A binder for this site on a bacterial Mth938-like domain-containing protein has to satisfy two kinds of chemistry at once. Hydrophobic side chains on a loop and its adjoining helix offer surface to bury, but they lie among acidic residues, hydroxyls and backbone groups that need polar partners when water is displaced.

The target sequence is: MDLSESVTKHPNIIKSAAADYCEFYHQIYRQSIIIPWDDAVESVKINDVSSLNTRLIKRLAKFNPEVILLATGERIVFPDTEILTPLIKNNIGFEVLDNQAAARTFNILMSEDRKVVCLMLIAD

The starting design is an 85-residue minibinder: MTEEQFEIFKKAQKVAREAKKKGLSPEEVRNRFEKIREAAGDKLSDSMKEALESIEEQAMQGLIPGEPPNPNGKPFFGEQIERKQ

In silico complex, binder last:
């Protein structure tokens, strides 16, 4: 097996994303999702930044990522700083992006073999 | 996010809360965010600088971090607040 090709063919590579969907090469999601670098995509029931809480942030941190991307839809909406405390304690990178930029950044980090988790908020 | 970077965003959130509470003008919000950027120097990544700008934009619209963008979109609703009895 060619190890370099396995990274470029990972099922979590994002084909396109927008405020109301995230499309992978084999599947489209129309609800919010957690996209880890090397685990299954998970659906979540929140769709806006005001619903984020410390418990969800800790769930993302449990992947032990190098960086968490928060994709907030059509435009950047920064979350309440108090929910970010677990990331400070674990030295995990954190970025807020719109969904299209987050998809591009996620794919770049995947191609660099970086441990990235993206929480993408998708409006139904 | 380092502790130093986190403190910068906490300050930005405090400015946004003050702007909403006091009804600061867009110019006053901009001036306060310029001081935050000046104090931060080169401590923020490019994406963090963009995020700081988004907080500034929210504050100019009367929003604080963690608030949803509301469908009305206006920081000012004329007489949205109940007037004195």
């Amino acid at each position: 097996m060619d190890l370099s090709e396995s990274v470029t063919k990972h099922p979590n590579i994002i084909k396109s994303a927008a405020a109301d969907y995230c499309e992978f090469y084999h599947q489209i999601y129309r609800q919010s999702i957690i996209i880890p670098w090397d685990d299954a995509v998970e659906s979540v029931k929140i769709n806006d930044v005001s619903s984020l809480n410390t418990r969800l942030i800790k769930r993302l941190a449990k992947f032990n990522p190098e960086v968490i991307l928060l994709a907030t839809g059509e435009r950047i909406v920064f979350p309440d700083t108090e929910i970010l405390t677990p990331l400070i304690k674990n030295n995990i990178g954190f970025e807020v992006l719109d969904n299209q930029a987050a998809a591009r950044t996620f794919n770049i980090l995947m191609s660099e073999d970086r441990k990235v988790v993206c929480l993408m908020l998708i409006a139904d | 996010m380092t502790e130093e970077q986190f403190e910068i965003f906490k300050k930005a959130q405090k400015v946004a809360r003050e702007a909403k509470k006091k009804g600061l003008s867009p110019e006053e919000v901009r001036n306060r965010f310029e001081k935050i950027r000046e104090a931060a120097g080169d401590k923020l990544s490019d994406s963090m600088k963009e995020a700081l700008e988004s907080i500034e934009e929210q504050a100019m619209q009367g929003l604080i971090p963690g608030e949803p963008p509301n469908p009305n979109g206006k920081p000012f609703f004329g007489e949205q607040i109940e007037r004195k009895q």

All structures and outcomes here come from computer prediction, and none has been confirmed by experiment.

At the start, the binder's first helix lays E3, F6 and K10 along the target helix bearing T81, L84 and I88, while Q13 hydrogen-bonds to the target's D80 and T81. Binder residues F9, A51 and I55 gather around the target's loop residue F78. Every replacement is in the binder, and each variant is built from and compared with the running best, initially this design.

F9→M/I55→V/P65→A is expected to be a weaker binder. Methionine still reaches the target's F78 from the first helix, but valine, a carbon short of isoleucine, only grazes it from the third. In the binder's loop, A65 settles against the target's D80, while Q13 trades its hydrogen bond to that residue for one to the target backbone. Thinner cover around F78 is a plausible cost, though the replacements cannot be judged separately.

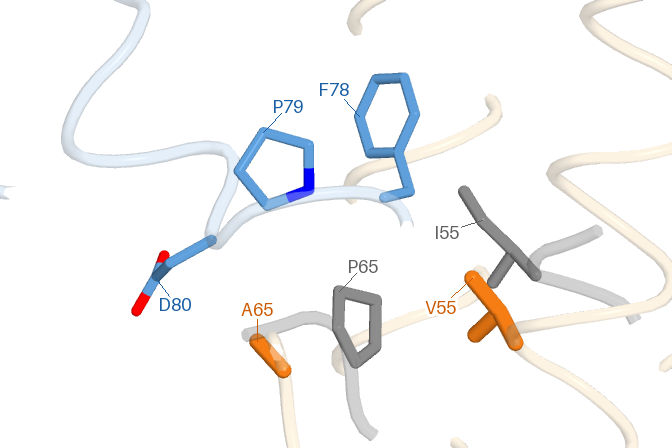
P65→A and I55→V beside target residues F78, P79 and D80, with old side chains in gray, new ones in orange and the target in blue. Only one of the repeated predictions is pictured each time, with dashes for its possible hydrogen bonds; a bond that most other predictions lack is treated as absent in the text.

With E3→L/P69→A, predicted binding is weaker. The glutamate rested against the target's I88, and although leucine seems a natural partner for isoleucine, it makes only glancing contact. Loop position 69 has no lasting contact either way. Hydrophobicity may be of little use without the right reach, or losing the proline may loosen the loop.

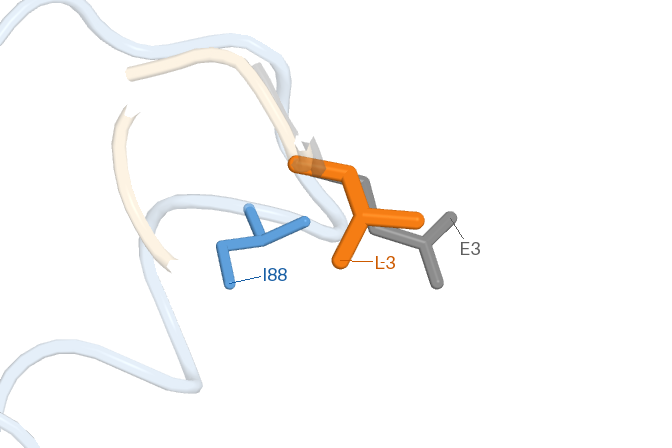
E3→L next to the target's I88.

A51→F/E67→K ranks far lower, and the model cannot place it reliably on the target. A51 presented just a methyl group to the target's F78, whereas E67 sat in the loop without a steady partner. A phenyl ring may simply not fit where that methyl did.

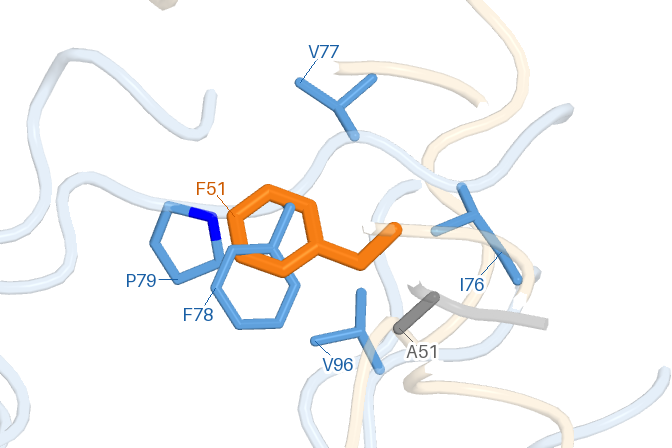
A51→F near target residues I76, F78 and V96, with the variant overlaid on the earlier pose.

F6→L/M48→F is predicted to diminish binding sharply, leaving no trustworthy arrangement of the complex. F6 spanned the target's T81, L84 and I88, a stretch of helix that leucine would probably cover less well than a broad ring. M48 had no stable target contact, so any effect of its replacement could be indirect.

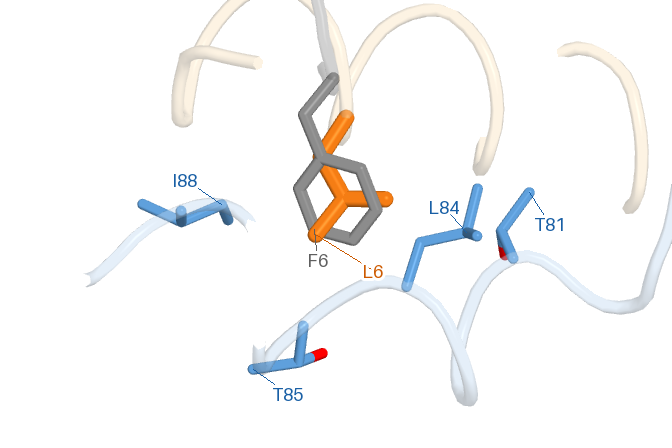
F6→L facing target residues T81, L84, T85 and I88.

M1→W/Q13→M/P68→V is expected to be a much weaker binder, and its placement is uncertain. Methionine cannot reproduce the hydrogen bonds from the Q13 amide to the target's D80 and T81. The variant also puts a bulky indole where M1 brushed the target's I88 and replaces the proline that lay against the target's S50, so several causes are possible.

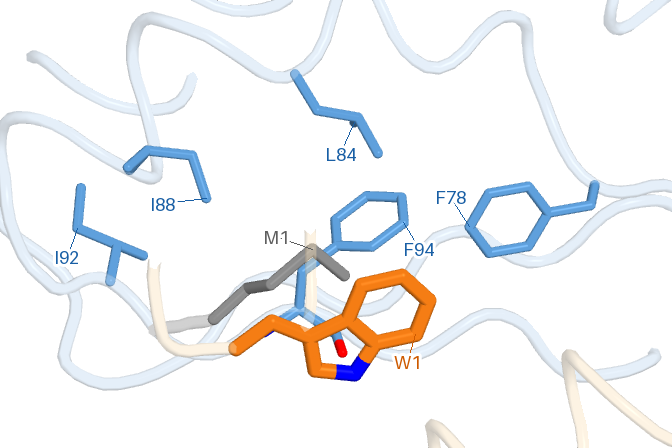
M1→W near target residues L84, I88, I92 and F94, superimposed on the earlier pose.

Predicted binding is also far weaker for Q13→N/S47→L/M48→N, which yields no dependable complex. Asparagine keeps the amide but is one methylene shorter, perhaps too short to bond with the target's D80 and T81. On the third helix, leucine also replaces a serine at the edge of the target's E95, an unfavorable neighbor for a nonpolar group.

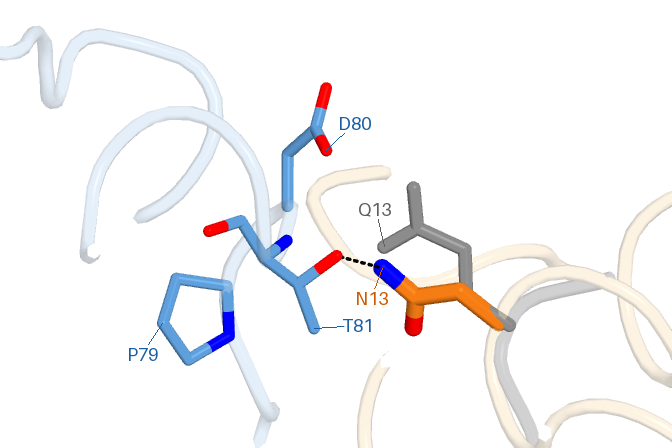
Q13→N beside target residues P79, D80 and T81.

Q13→G/E67→N is predicted to be strongly deleterious. Glycine gives up everything Q13 did at the target's D80 and T81, and N67 merely skims the target's S50. The binder shifts, gaining hydrogen bonds from the F9 backbone to the target's T81 and from S54 to the target's I76 backbone, apparently without making up the loss. Three different changes to Q13 have now accompanied steep drops, which suggests that both its length and its polarity matter.

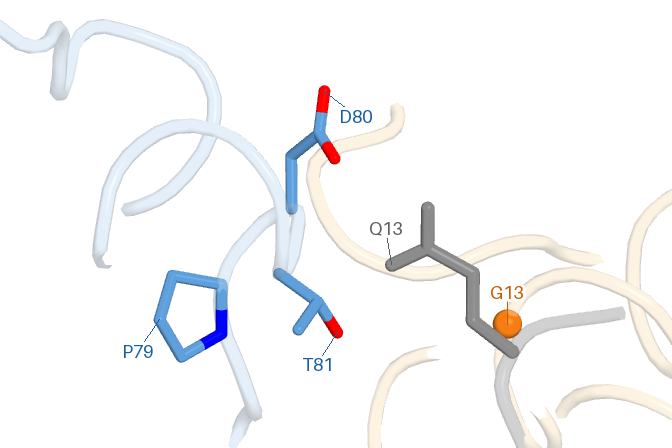
Q13→G opposite target residues P79, D80 and T81.

F6→K/S54→R/P69→Y ranks much lower, with no convincing fit to the target. Lysine brings a charge to the place where F6 covered the target's L84 and I88. Arginine, meanwhile, needs far more room than the serine that lay close to the target's I76 and F78. Either could be disruptive.

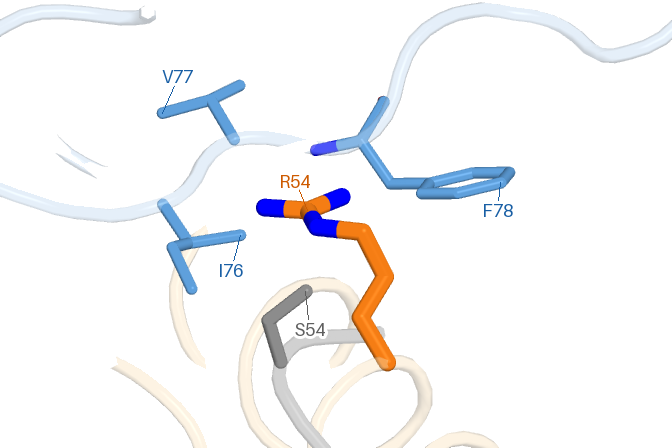
S54→R alongside target residues I76, V77 and F78.

E3→M/K10→L/A51→G is predicted to boost binding and becomes the running best. Methionine keeps the contact with the target's I88, now with a flexible, uncharged chain. Leucine retains the lysine's contact with the target's T81 and extends it to E82, while glycine largely withdraws from the target's F78.

The binder shifts as well. F9 now rests on the target's T81 and hydrogen-bonds to it through the backbone, and Q13 loses its bonds to the target's D80 and T81 side chains but keeps the one to the T81 backbone. Removing the methyl at position 51 may permit this seating, although no single replacement can claim the gain.

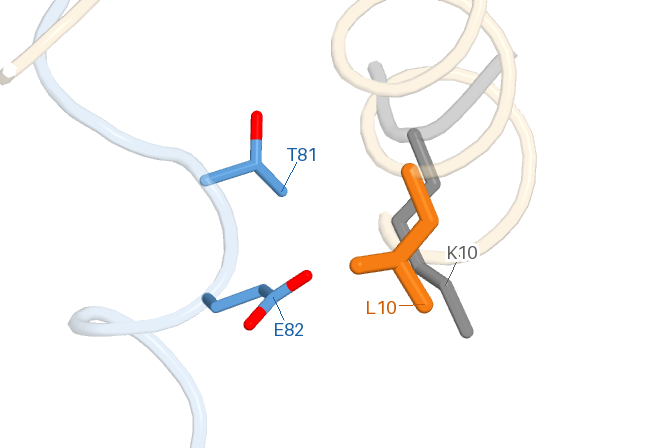
K10→L beside target residues T81 and E82.

For G51→L/P65→T, predicted binding is much weaker and the docking is unresolved. G51 and P65 both lay at the margin of the target's F78, with P65 also near its P79 and D80. Leucine may crowd that loop, as suspected for phenylalanine at the same position, though exchanging a rigid proline for threonine could contribute.

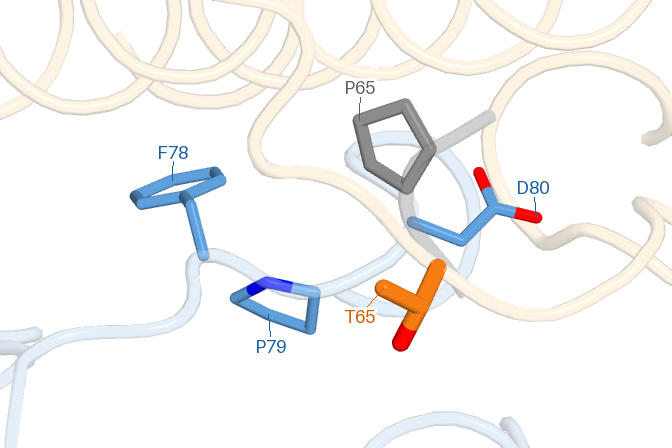
P65→T near target residues F78, P79 and D80, laid over the earlier pose.

G51→F/G66→Y is expected to be a far weaker binder, again without a credible placement. G66 lightly touched the target around V49, S50 and F78 to D80. Light contact need not mean spare room: glycine lets a backbone approach closely, and aromatic rings at these two positions could hold the partners apart.

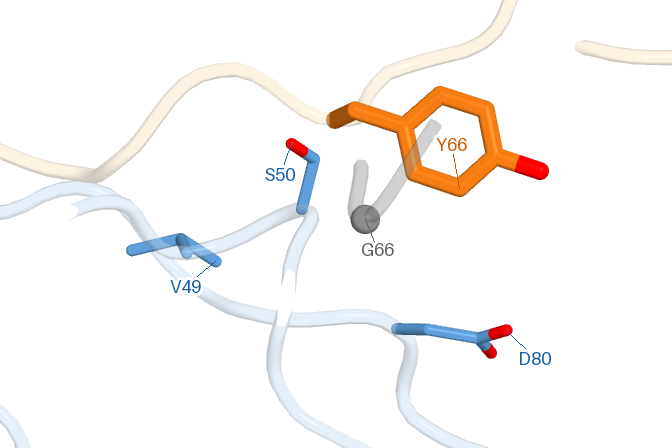
G66→Y near target residues V49, S50 and D80, shown on the earlier pose.

F6→Y/Q80→E is predicted to be beneficial, and both replacements pass into the running best. Tyrosine preserves the ring's contacts with the target's T81, T85 and I88 but leaves L84. As the binder shifts, M1 moves from the target's I88 onto L84, and its backbone hydrogen-bonds to the target's N91 and the backbone of I92. L10 lets go of the target's T81. The binder's E80 makes no steady target contact, so tyrosine is the likelier cause, perhaps because a ring with a polar tip suits this threonine-bearing helix.

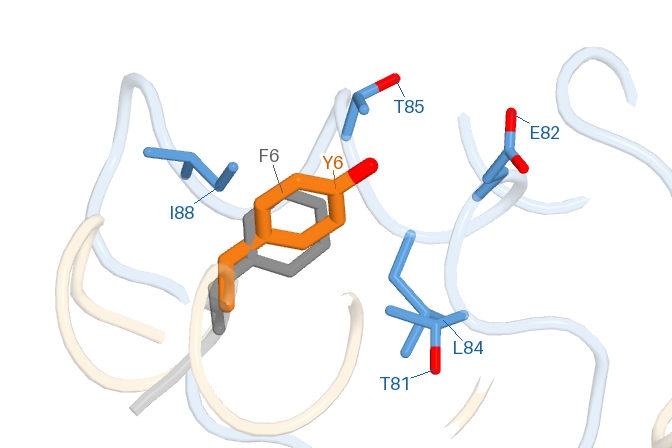
F6→Y against target residues T81, L84, T85 and I88.

M3→E/G51→A, which restores two starting residues, ranks far lower. Glutamate scarcely reaches the target's I88, while alanine regains contact with F78. Some contacts appear elsewhere, including a Q13 hydrogen bond to the target's D80. However, M1 loses its bond to the target's N91, R17 its salt bridge to D80, and S54 its bond to the F78 backbone. This supports keeping M3 and G51 as a pair, and shows that a closer local contact can accompany a poorer predicted interface.

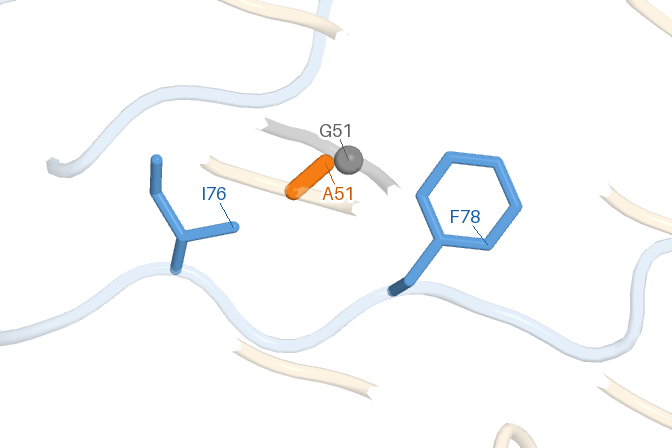
G51→A next to target residues I76 and F78.

F9→M/L10→F is predicted to diminish binding greatly, and no reliable complex emerges. F9 bridged the target's F78 and T81, and L10 lay against its E82. Both positions stay hydrophobic, so shape is the more likely problem: a flat ring is lost at one and added at the other.

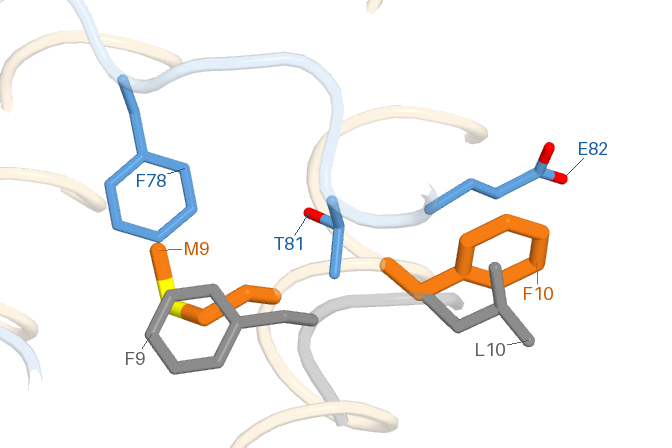
F9→M and L10→F with target residues F78, T81 and E82.

M1→A/T2→I/F9→L is expected to be a much weaker binder whose position on the target is unclear. Alanine could still form the backbone hydrogen bonds of M1, but probably cannot reach the target's L84. T2 was only marginally involved, near the target's I88 and N91. Leucine removes the ring beside the target's F78, a loss shared by every variant at position 9, all of which rank lower.

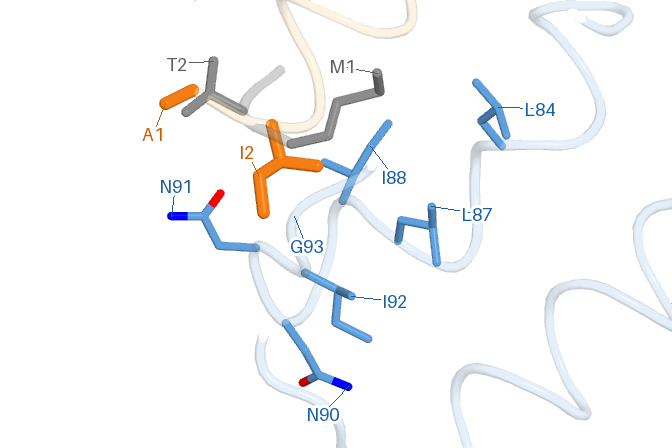
M1→A and T2→I near target residues L84, I88, N91 and I92, overlaid on the earlier pose.

Predicted binding falls steeply with T2→S/E50→Q/I55→A, and the model settles on no clear arrangement. The first two replacements are conservative and lie at the fringe of the interface. Alanine, however, removes most of the side chain that I55 pressed against the target's F78. Together with the earlier valine variant, this suggests that position 55 needs its bulk.

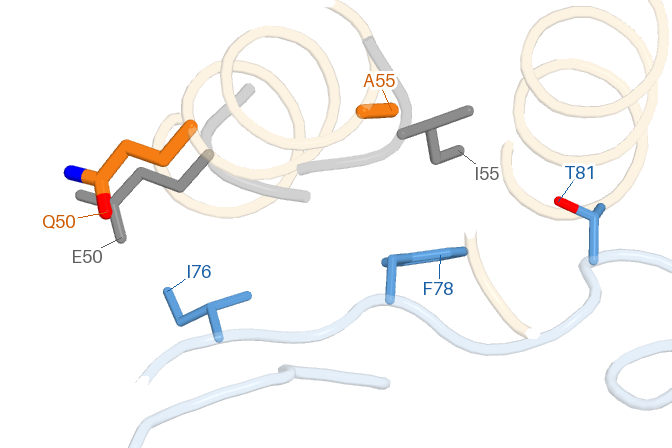
E50→Q and I55→A near target residues I76, F78 and T81, placed on the earlier pose.

Y6→L/G66→Y is predicted to be highly deleterious, with no secure docking. It takes away the ring that covered the target's T81, T85 and I88 and adds one where the binder's loop passes close to the target. Each replacement has appeared in another much weaker prediction, but never alone, so their shares remain unknown.

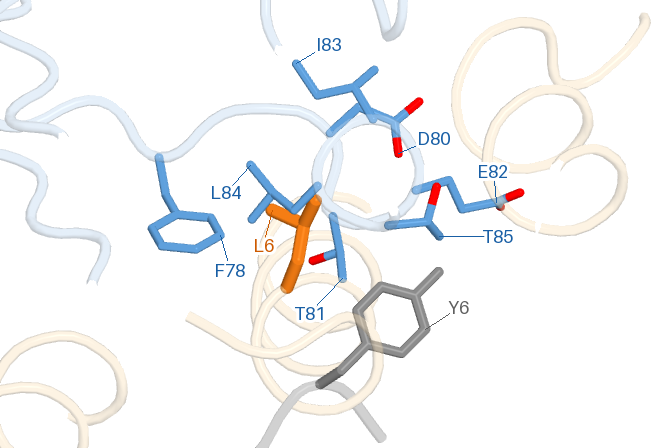
Y6→L facing target residues T81, L84 and T85, superimposed on the earlier pose.

E50→W/E67→Y ranks far lower and cannot be positioned with confidence. The two glutamates only brushed the target, at I76 and S50 respectively. Large rings might obstruct the approach, but such faint contacts do little to explain the result.

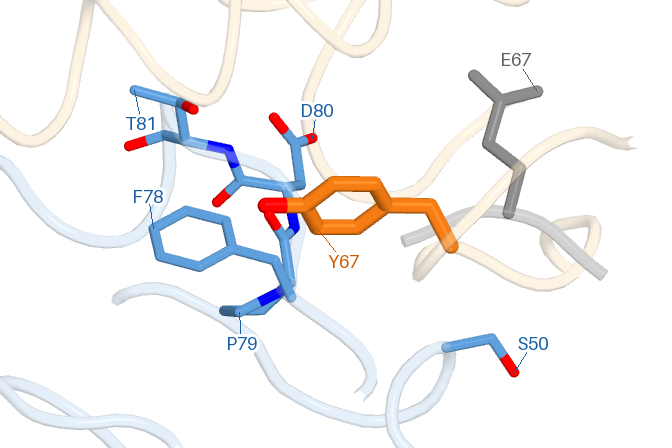
E67→Y near target residues S50, F78 and D80, laid over the earlier pose.

The best design overall carries E3→M/F6→Y/K10→L/A51→G/Q80→E. It ranks far higher than the start, and its interface is predicted with confidence.

Its sequence is: MTMEQYEIFLKAQKVAREAKKKGLSPEEVRNRFEKIREAAGDKLSDSMKEGLESIEEQAMQGLIPGEPPNPNGKPFFGEEIERKQ

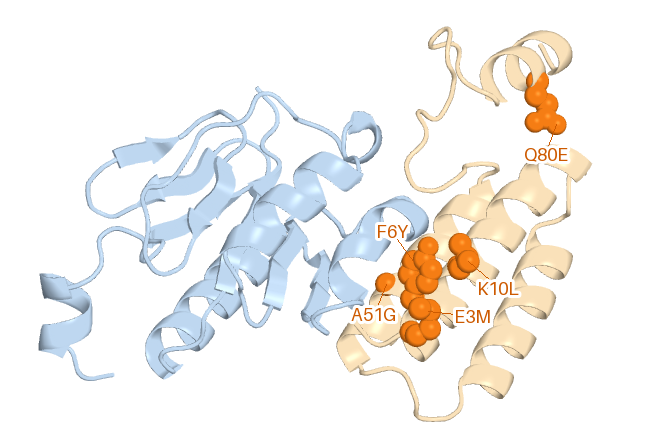
The final complex, with the target in pale blue, the binder in pale orange and the side chains that differ from the start as orange spheres.

For this target, the predictions favor a closely fitted nonpolar surface bordered by polar contacts. Along the target's helix, they favor methionines at binder positions 1 and 3 against L84 and I88, an aromatic ring at 6, preferably tyrosine, and leucine at 10. Around the target's F78, they favor phenylalanine at 9, the full bulk of isoleucine at 55 and the clearance of glycine at 51.

Among the polar contacts, the binder's Q13 reaches the target's T81 backbone, and R17 forms salt bridges with the target's D80 and E82. The binder's S54 and Q58 hydrogen-bond to the backbone of the target's F78 loop, and the M1 backbone secures the far end at the target's N91 and I92.

The predictions disfavor losing the rings at binder positions 6 and 9, shortening 55, replacing the glutamine at 13, and adding bulk at 51, 54 or 66. Because the replacements always came in groups, these preferences are inferences, best supported where several variants point the same way.